Editing a minibinder against ribosomal protein uL6

The binder covered a patch of large ribosomal subunit protein uL6 made of exposed strands, their adjoining loops and one side of a helix, where hydrophobic side chains sat among polar and charged ones. Every complex here was modeled, and every outcome was predicted from those models rather than measured.

Target sequence: MSRIGKLPISIPAGVTVTLKDDVVTVKGPKGELSQYVNPAINVAIEDGHVTLTENEKEMIDNPKQKHAFHGLYRSLVHNMVVGVSEGYKKELELVGVGYRASNQGNIIELALGYTHNIFIQLPAEVKVETKSERNKNPLIILESCDKQLLGQVCSKIRSFRKPEPYKGKGIKFVGEVIRRKSGKSAGAK

Starting binder, 93 residues: HYPIHIFILSPRPQSEEELKEFAEVFVKKFEKLLEEGNKRELKSLIQSLVYVKDRRLLKFMIEEFRKLAEKKGNNKLVEKAIEKLEKRREKVR

The two are predicted to dock like this:
Amino acid sequence: MSRIGKLPISIPAGVTVTLKDDVVTVKGPKGELSQYVNPAINVAIEDGHVTLTENEKEMIDNPKQKHAFHGLYRSLVHNMVVGVSEGYKKELELVGVGYRASNQGNIIELALGYTHNIFIQLPAEVKVETKSERNKNPLIILESCDKQLLGQVCSKIRSFRKPEPYKGKGIKFVGEVIRRKSGKSAGAK
Amino acid sequence: HYPIHIFILSPRPQSEEELKEFAEVFVKKFEKLLEEGNKRELKSLIQSLVYVKDRRLLKFMIEEFRKLAEKKGNNKLVEKAIEKLEKRREKVR
Repeated sequence: MSRIGKLPISIPAGVTVTLKDDVVTVKGPKGELSQYVNPAINVAIEDGHVTLTENEKEMIDNPKQKHAFHGLYRSLVHNMVVGVSEGYKKELELVGVGYRASNQGNIIELALGYTHNIFIQLPAEVKVETKSERNKNPLIILESCDKQLLGQVCSKIRSFRKPEPYKGKGIKFVGEVIRRKSGKSAGAK
Repeated sequence: HYPIHIFILSPRPQSEEELKEFAEVFVKKFEKLLEEGNKRELKSLIQSLVYVKDRRLLKFMIEEFRKLAEKKGNNKLVEKAIEKLEKRREKVR
């Protein structure tokens, strides 16, 4: 009963999906992405839909691996369709006294309490905006059609100062709940 | 000690245009700190230059700092930045 992976992926208006030489290309208003799909997985592009199924004629040594490929590729193709149509957005919040973020184009400068500021040049596929308002934590707003790339960029930026469990200082996703350890009366450790 | 600069890995090698932009932004920040008189941060930026490893970036940064040197009348800290970059360029082949 593996029917979830057989459900079609709807192609929104303005999005084009093509298959050539085992590469799925998805083009839309926010960009263009490509993904190799192992021949063990059939990709069918019908009027307005993409369907991925296991290829019964393609040999693969491990049947569980073919099933895993099916789930993986369906997820990747779905993410590409969403990415080039709606886009992906992540917001990071700098929690800490004196922490600052600014950008010029795709180059971010971070002040995170270290001796030196950190300069980060983002790939062109990721758009960035920084907000610095009085009495509000600084924000880094990141957008891309490429969900995986956006995730990698966010993970890297967060790694420069991960949230700590007592005061929640560090770089966190907006809306992220940081589980704090007890001990507020004992010095908030 | 953390280095002052970190590049986010791209699915492709950085272009000359991207490296030129980085050099311009970095040196513009250096100029702003000069105007503010923030010698501590300036010395920190100068020290970080030993970590630049890309030959093209070294070239572009030296070019931008030399422009700044002309603008600022051979400022001692600007000249020290150029000296660090030139020494670094000798080591990177």

At the start, the binder's first helix lay against target Ile107, Glu109 and Phe119, while the loop before it ran past target Gln121 and Pro123. Each mutant was made from the best design up to that point, which I call the working design, and compared with it.

The way I see it, Phe7 to Asp with Lys28 to Arg was a non-event for predicted binding. In the binder's loop, Phe7 had rested on target Gln121, whereas Asp7 made a backbone hydrogen bond to target Phe119 and a salt bridge to Lys156. Binder position 28, in the first helix, only grazed target Gln104 either way. The polar gains may have offset the lost packing, and neither edit was kept.

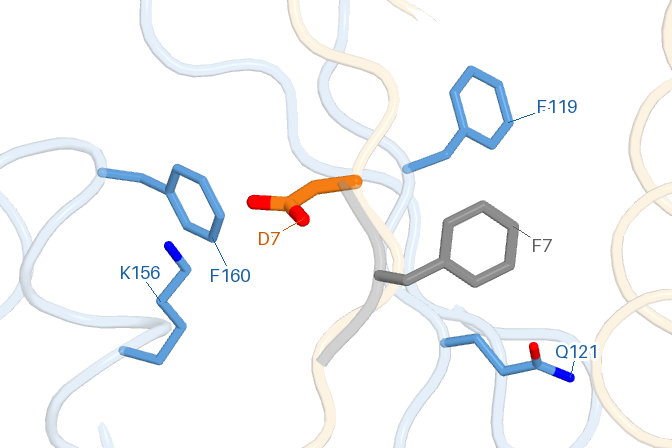
Phe7 to Asp, with the old side chain gray, the new one orange, and target Phe119, Gln121, Lys156 and Phe160 blue. The close-ups each come from a single predicted structure, whose polar contacts are dashed; the text follows the consensus of the predictions, so the two can differ.

A mutant combining Gln14 to Glu, Phe22 to Tyr and Lys28 to Gly was evaluated for binding, and the prediction was strongly unfavorable. Binder Phe22, in the first helix, had nestled against target Ile107, Phe119 and Gln121, and loop residue Gln14 had hydrogen-bonded to that same glutamine. The mutant could not be placed reliably. A buried hydroxyl, a new charge or a helix-loosening glycine could each have been responsible.

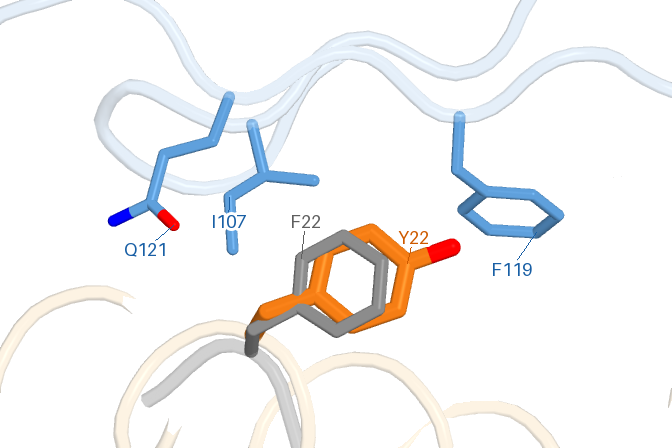
Phe22 to Tyr beside target Ile107, Phe119 and Gln121.

Honestly, the Gln14 to Phe plus Glu18 to Leu mutant looked like a large step backward in the predictions. Binder Gln14 and the first helix's Glu18 had both hydrogen-bonded to target Gln121. No trustworthy complex emerged, so I can only suspect that two purely hydrophobic replacements together suited this polar spot poorly.

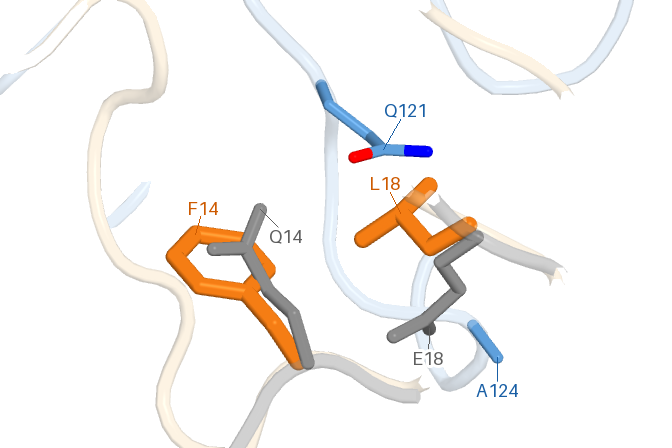
Glu18 to Leu and Gln14 to Phe, laid onto the earlier pose near target Gln121 and Ala124.

Phe22 to Pro with Leu45 to Val left a far weaker predicted binder, with no dependable placement. Binder Leu45, in the second helix, had only brushed target Phe119. The proline is my likelier suspect, since it removed a well-packed ring and tends to disrupt helices, but the edits were not separated.

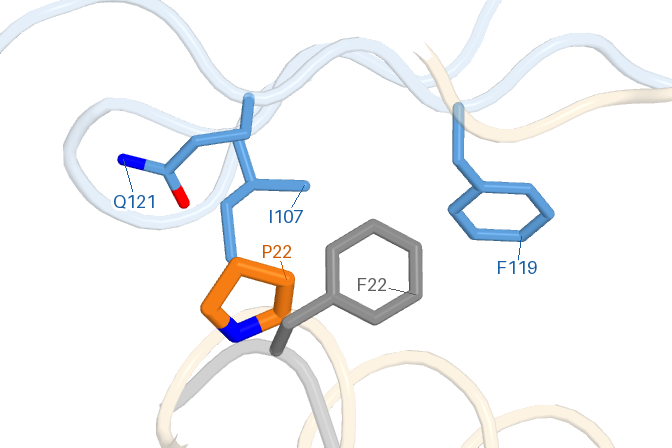
Phe22 to Pro with target Ile107, Phe119 and Gln121.

As I read it, Glu21 to Asn with Phe22 to Val was a loss for predicted binding. Both original helix residues had leaned on target Ile107, and the mutant's position was too uncertain to give new contacts. Valine is hydrophobic but perhaps too short to replace the ring, and both replacements are relatively poor helix formers.

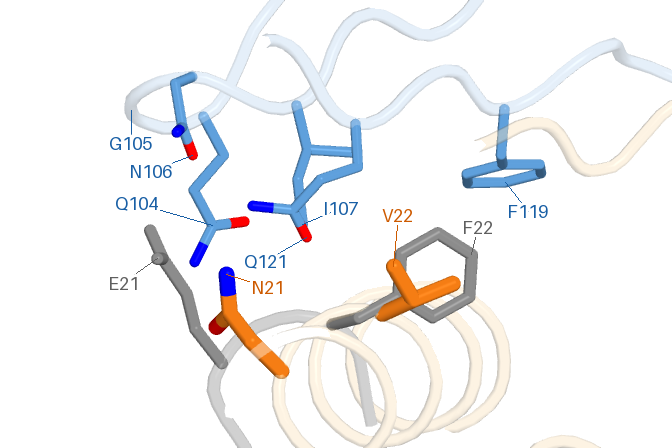
Phe22 to Val and Glu21 to Asn near target Gln104, Ile107, Phe119 and Gln121.

His5 to Gln with Gln14 to Trp was assessed for binding, and the computed call was very unfavorable. His5, on the binder's strand, had made only glancing contact with target Phe119, while binder Gln14 had its bond to target Gln121. The bulky tryptophan may have been hard to accommodate, but without a credible complex I could not blame either edit.

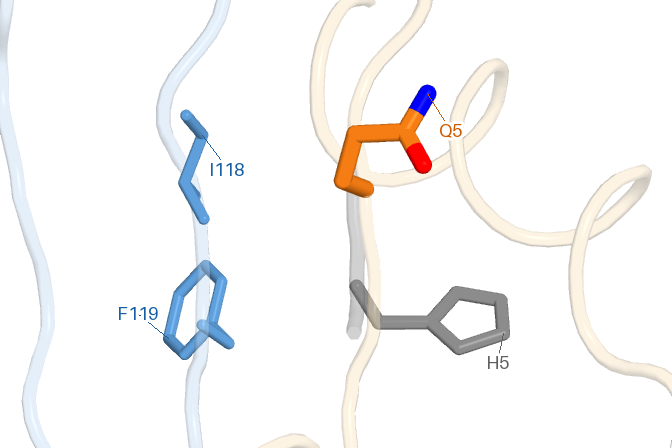
His5 to Gln beside target Ile118 and Phe119.

Honestly, the Ile4 to Val mutant looked like a wash in the model. This binder strand residue skimmed target Ile118 before, and Ile118 and Phe160 afterward, so the missing carbon probably mattered little. Elsewhere, binder Leu45 gained packing on target Phe119, while some packing on target Tyr114, Ile107 and Glu109 dropped away. The starting sequence remained the working design.

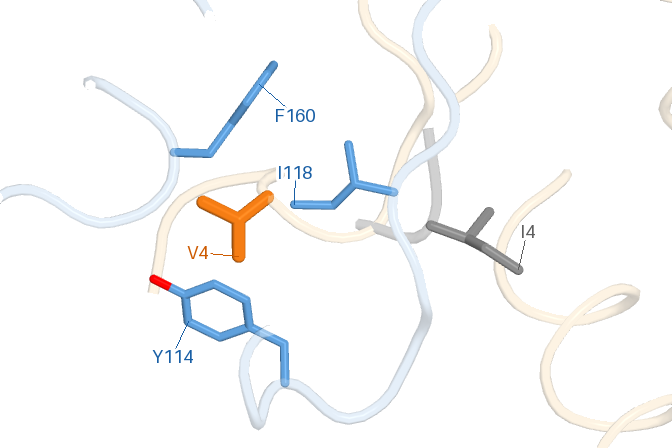
Ile4 to Val near target Tyr114, Ile118 and Phe160, with the old binder laid onto the new pose.

Ile6 to Gln, Glu18 to Asp and Phe22 to His together left the binder much weaker by prediction. Binder Ile6, on the strand, had lightly touched target Phe119 and Ile120. The edits put polar groups at two hydrophobic positions and shortened a partner of target Gln121. Any of that could have hurt, and the model offered no reliable arrangement to inspect.

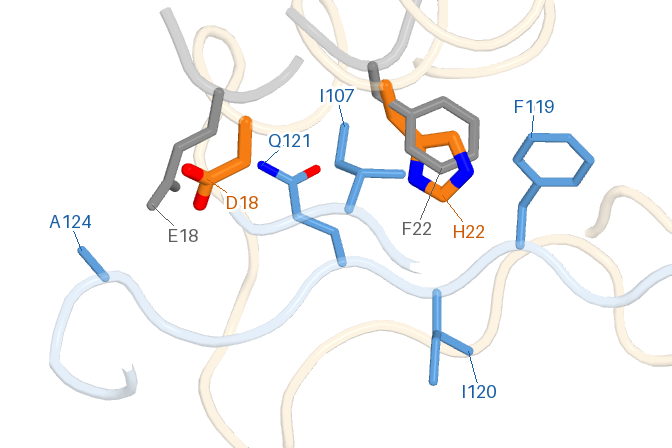
Phe22 to His and Glu18 to Asp with target Ile107, Phe119, Ile120, Gln121 and Ala124.

To my eye, Arg12 to Thr, Glu21 to Tyr and Lys29 to Met added up to a heavy loss for predicted binding. Binder Arg12, in the loop, had formed a salt bridge with target Glu125, and Lys29, in the first helix, another with target Glu109. Neutral replacements could keep neither, and tyrosine added bulk near target Ile107. Lost charge pairing was a plausible cause, though the mutant's placement was unresolved.

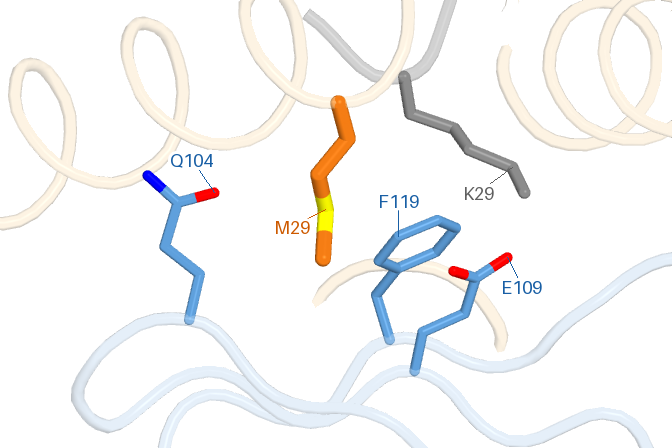
Lys29 to Met beside target Gln104, Glu109 and Phe119.

Ile6 to Leu with Leu9 to Lys was evaluated for binding, and the prediction was favorable. Binder position 6 shifted its light touch from target Phe119 and Ile120 to Gln121, and loop position 9 had no lasting contact either way, which explained little. Elsewhere, binder His1, Pro3 and His5 gained packing on target Tyr114, His116 and Phe160 respectively, while binder Tyr2, Glu21 and Lys29 lost some. The binder's N-terminal stretch may have settled more comfortably. This became the working design.

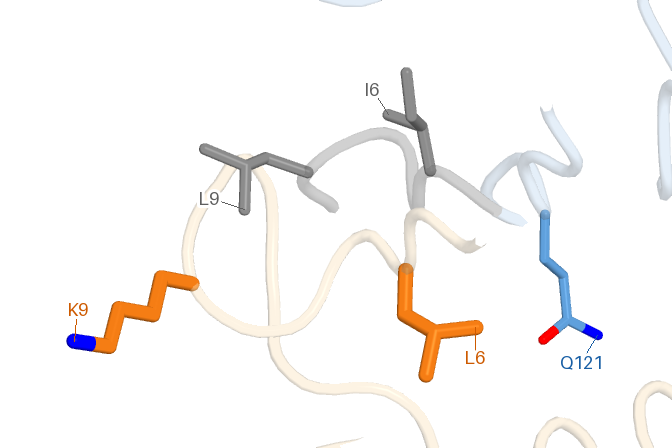
Ile6 to Leu and Leu9 to Lys with target Gln121, the old binder laid onto the new pose.

Frankly, the Arg12 to Ser plus Phe22 to Leu mutant looked like a step backward for modeled binding. Binder Ser12 reduced the salt bridge with target Glu125 to a hydrogen bond, and Leu22 held onto target Ile107 and Gln121 but lost Phe119. Binder Val25 and Lys29 picked up packing on that ring, apparently without making up the difference.

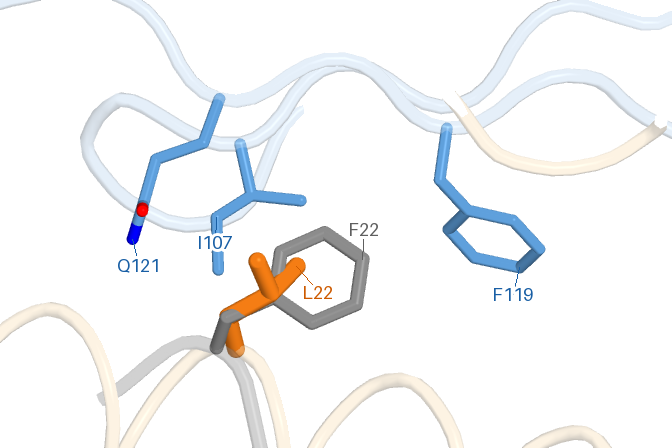
Phe22 to Leu among target Ile107, Phe119 and Gln121.

Leu6 to Phe with Phe7 to Tyr left a weaker predicted binder. In the working design, binder Phe7 sat against target Ile120, Pro123, Val153 and Lys156. Tyr7 made a backbone hydrogen bond to target Gln121 but lost Pro123 and Val153, perhaps because its hydroxyl suited that greasy site poorly. Binder Phe6 merely grazed target Phe119, though its bulk may also have contributed. Neither edit was kept.

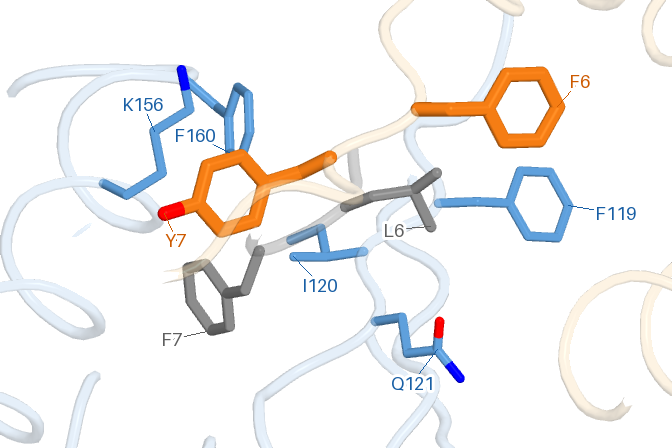
Phe7 to Tyr and Leu6 to Phe near target Phe119, Ile120, Gln121 and Lys156, with the old binder laid onto the new pose.

The way I see it, His1 to Pro, His5 to Glu and Gln14 to Tyr together were a gain for predicted binding. At the binder's tip, Pro1 gave up the histidine's contacts with target Tyr114. Glu5 lost backbone bonds to target Phe119 and Gln121 but kept Phe160 and formed a salt bridge with Lys156. Tyr14 hydrogen-bonded to the backbone of target Gln121 and lay across Gln121, Leu122 and Pro123.

Binder Ile8 also gained packing, while Glu18 lost its hydrogen bond. The added packing and charge pairing may have outweighed the losses, and all three edits were carried forward.

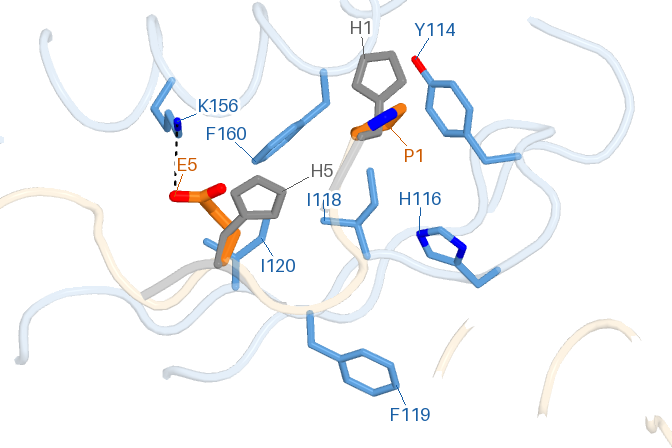
His5 to Glu and His1 to Pro with target Tyr114, His116, Phe119, Lys156 and Phe160.

Glu5 to Pro was evaluated alone, and the computed call on binding was favorable. Proline gave up the contacts with target Lys156 and Phe160 and only brushed Phe119. However, binder Leu6 took over the packing on target Phe160 and gained a backbone hydrogen bond to Phe119. I infer that reseating the strand was worth more than the salt bridge. Pro5 joined the working design.

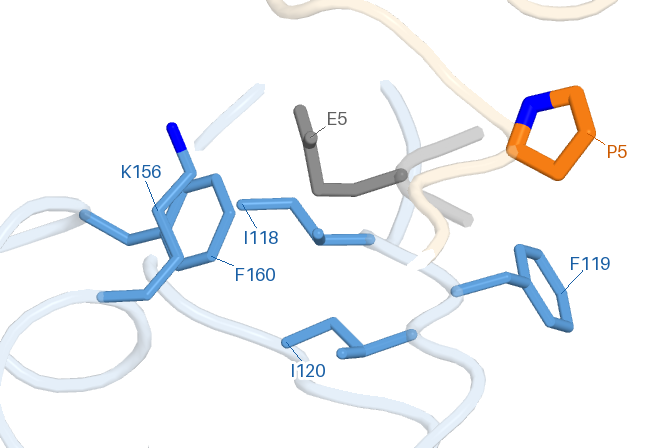
Glu5 to Pro near target Ile118, Phe119, Ile120, Lys156 and Phe160.

Honestly, the mutant with Pro5 to Ala, Glu18 to Arg and Ser48 to Arg looked like a step backward in the predictions. Binder positions 5 and 18 kept their faint contacts, and Arg48, in the second helix, went beyond serine's light touch to pack against target His116. Those contacts did not explain the decline, and the edits were dropped.

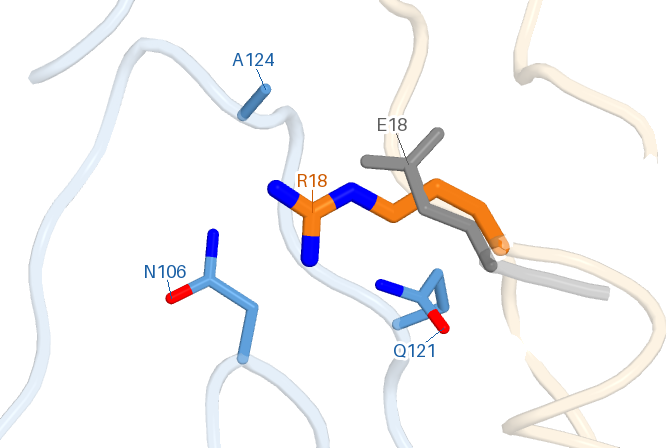
Glu18 to Arg beside target Asn106, Gln121 and Ala124.

Pro5 to Gln with Ile8 to Ala left a stronger predicted binder. Binder Gln5 paired its backbone with target Phe119 and Gln121, packed against Ile120 and Phe160, and hydrogen-bonded to Lys156, largely taking over from binder Leu6. In the loop, Ala8 gave up isoleucine's backbone bond to target Gln121 and its broad packing around Ile120 and Val153, while binder Pro1 and Pro3 gained contacts. The smaller residue may have let the strand realign, but neither edit was isolated. Both were kept.

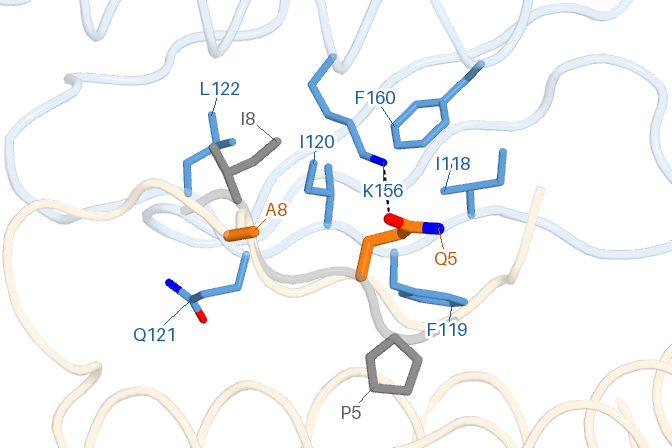
Pro5 to Gln and Ile8 to Ala with target Phe119, Ile120, Gln121, Leu122, Lys156 and Phe160.

That mutant was the best overall, predicted to be far better than the start and with a confidently modeled interface. Its net edits were His1 to Pro, His5 to Gln, Ile6 to Leu, Ile8 to Ala, Leu9 to Lys and Gln14 to Tyr.

Final binder: PYPIQLFAKSPRPYSEEELKEFAEVFVKKFEKLLEEGNKRELKSLIQSLVYVKDRRLLKFMIEEFRKLAEKKGNNKLVEKAIEKLEKRREKVR

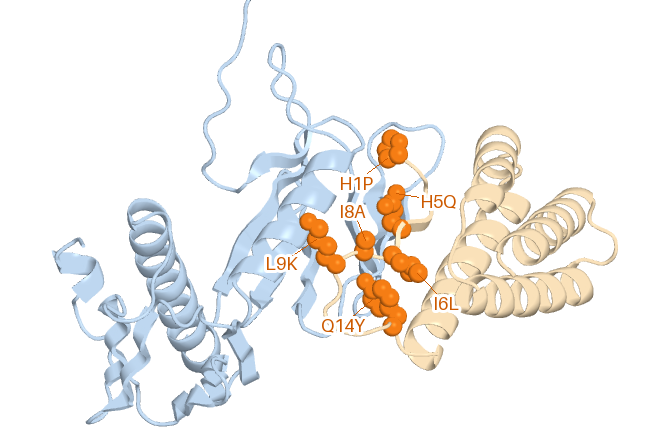
The final complex, with the target pale blue, the binder pale orange and side chains that differ from the start as orange spheres.

Overall, the predictions favored a binder that paired its backbone with target Phe119 and Gln121 and covered the hydrophobic surface around them. Binder Pro3, Gln5 and Phe7 supplied the pairing, with Pro1 reaching target Tyr114, Ile118 and Phe160. Phenylalanine suited binder position 7, against target Leu122, Leu149 and Val153, and position 22, against target Ile107 and Phe119, with binder Val25 and Phe26 alongside. At the edges, the favored designs kept positive side chains at binder positions 12 and 29, facing target Glu125 and Glu109.

Tyrosine at binder position 14 offered both a ring and a hydrogen bond, whereas Glu, Phe and Trp there appeared only in much poorer combinations. Position 5 seemed to depend on context, since glutamine featured in both a large predicted loss and the best design. With the caveat that these edits came bundled with others, the predictions favored avoiding replacements of binder Phe22 or Glu18, a hydroxyl on Phe7, and the loss of either edge salt bridge.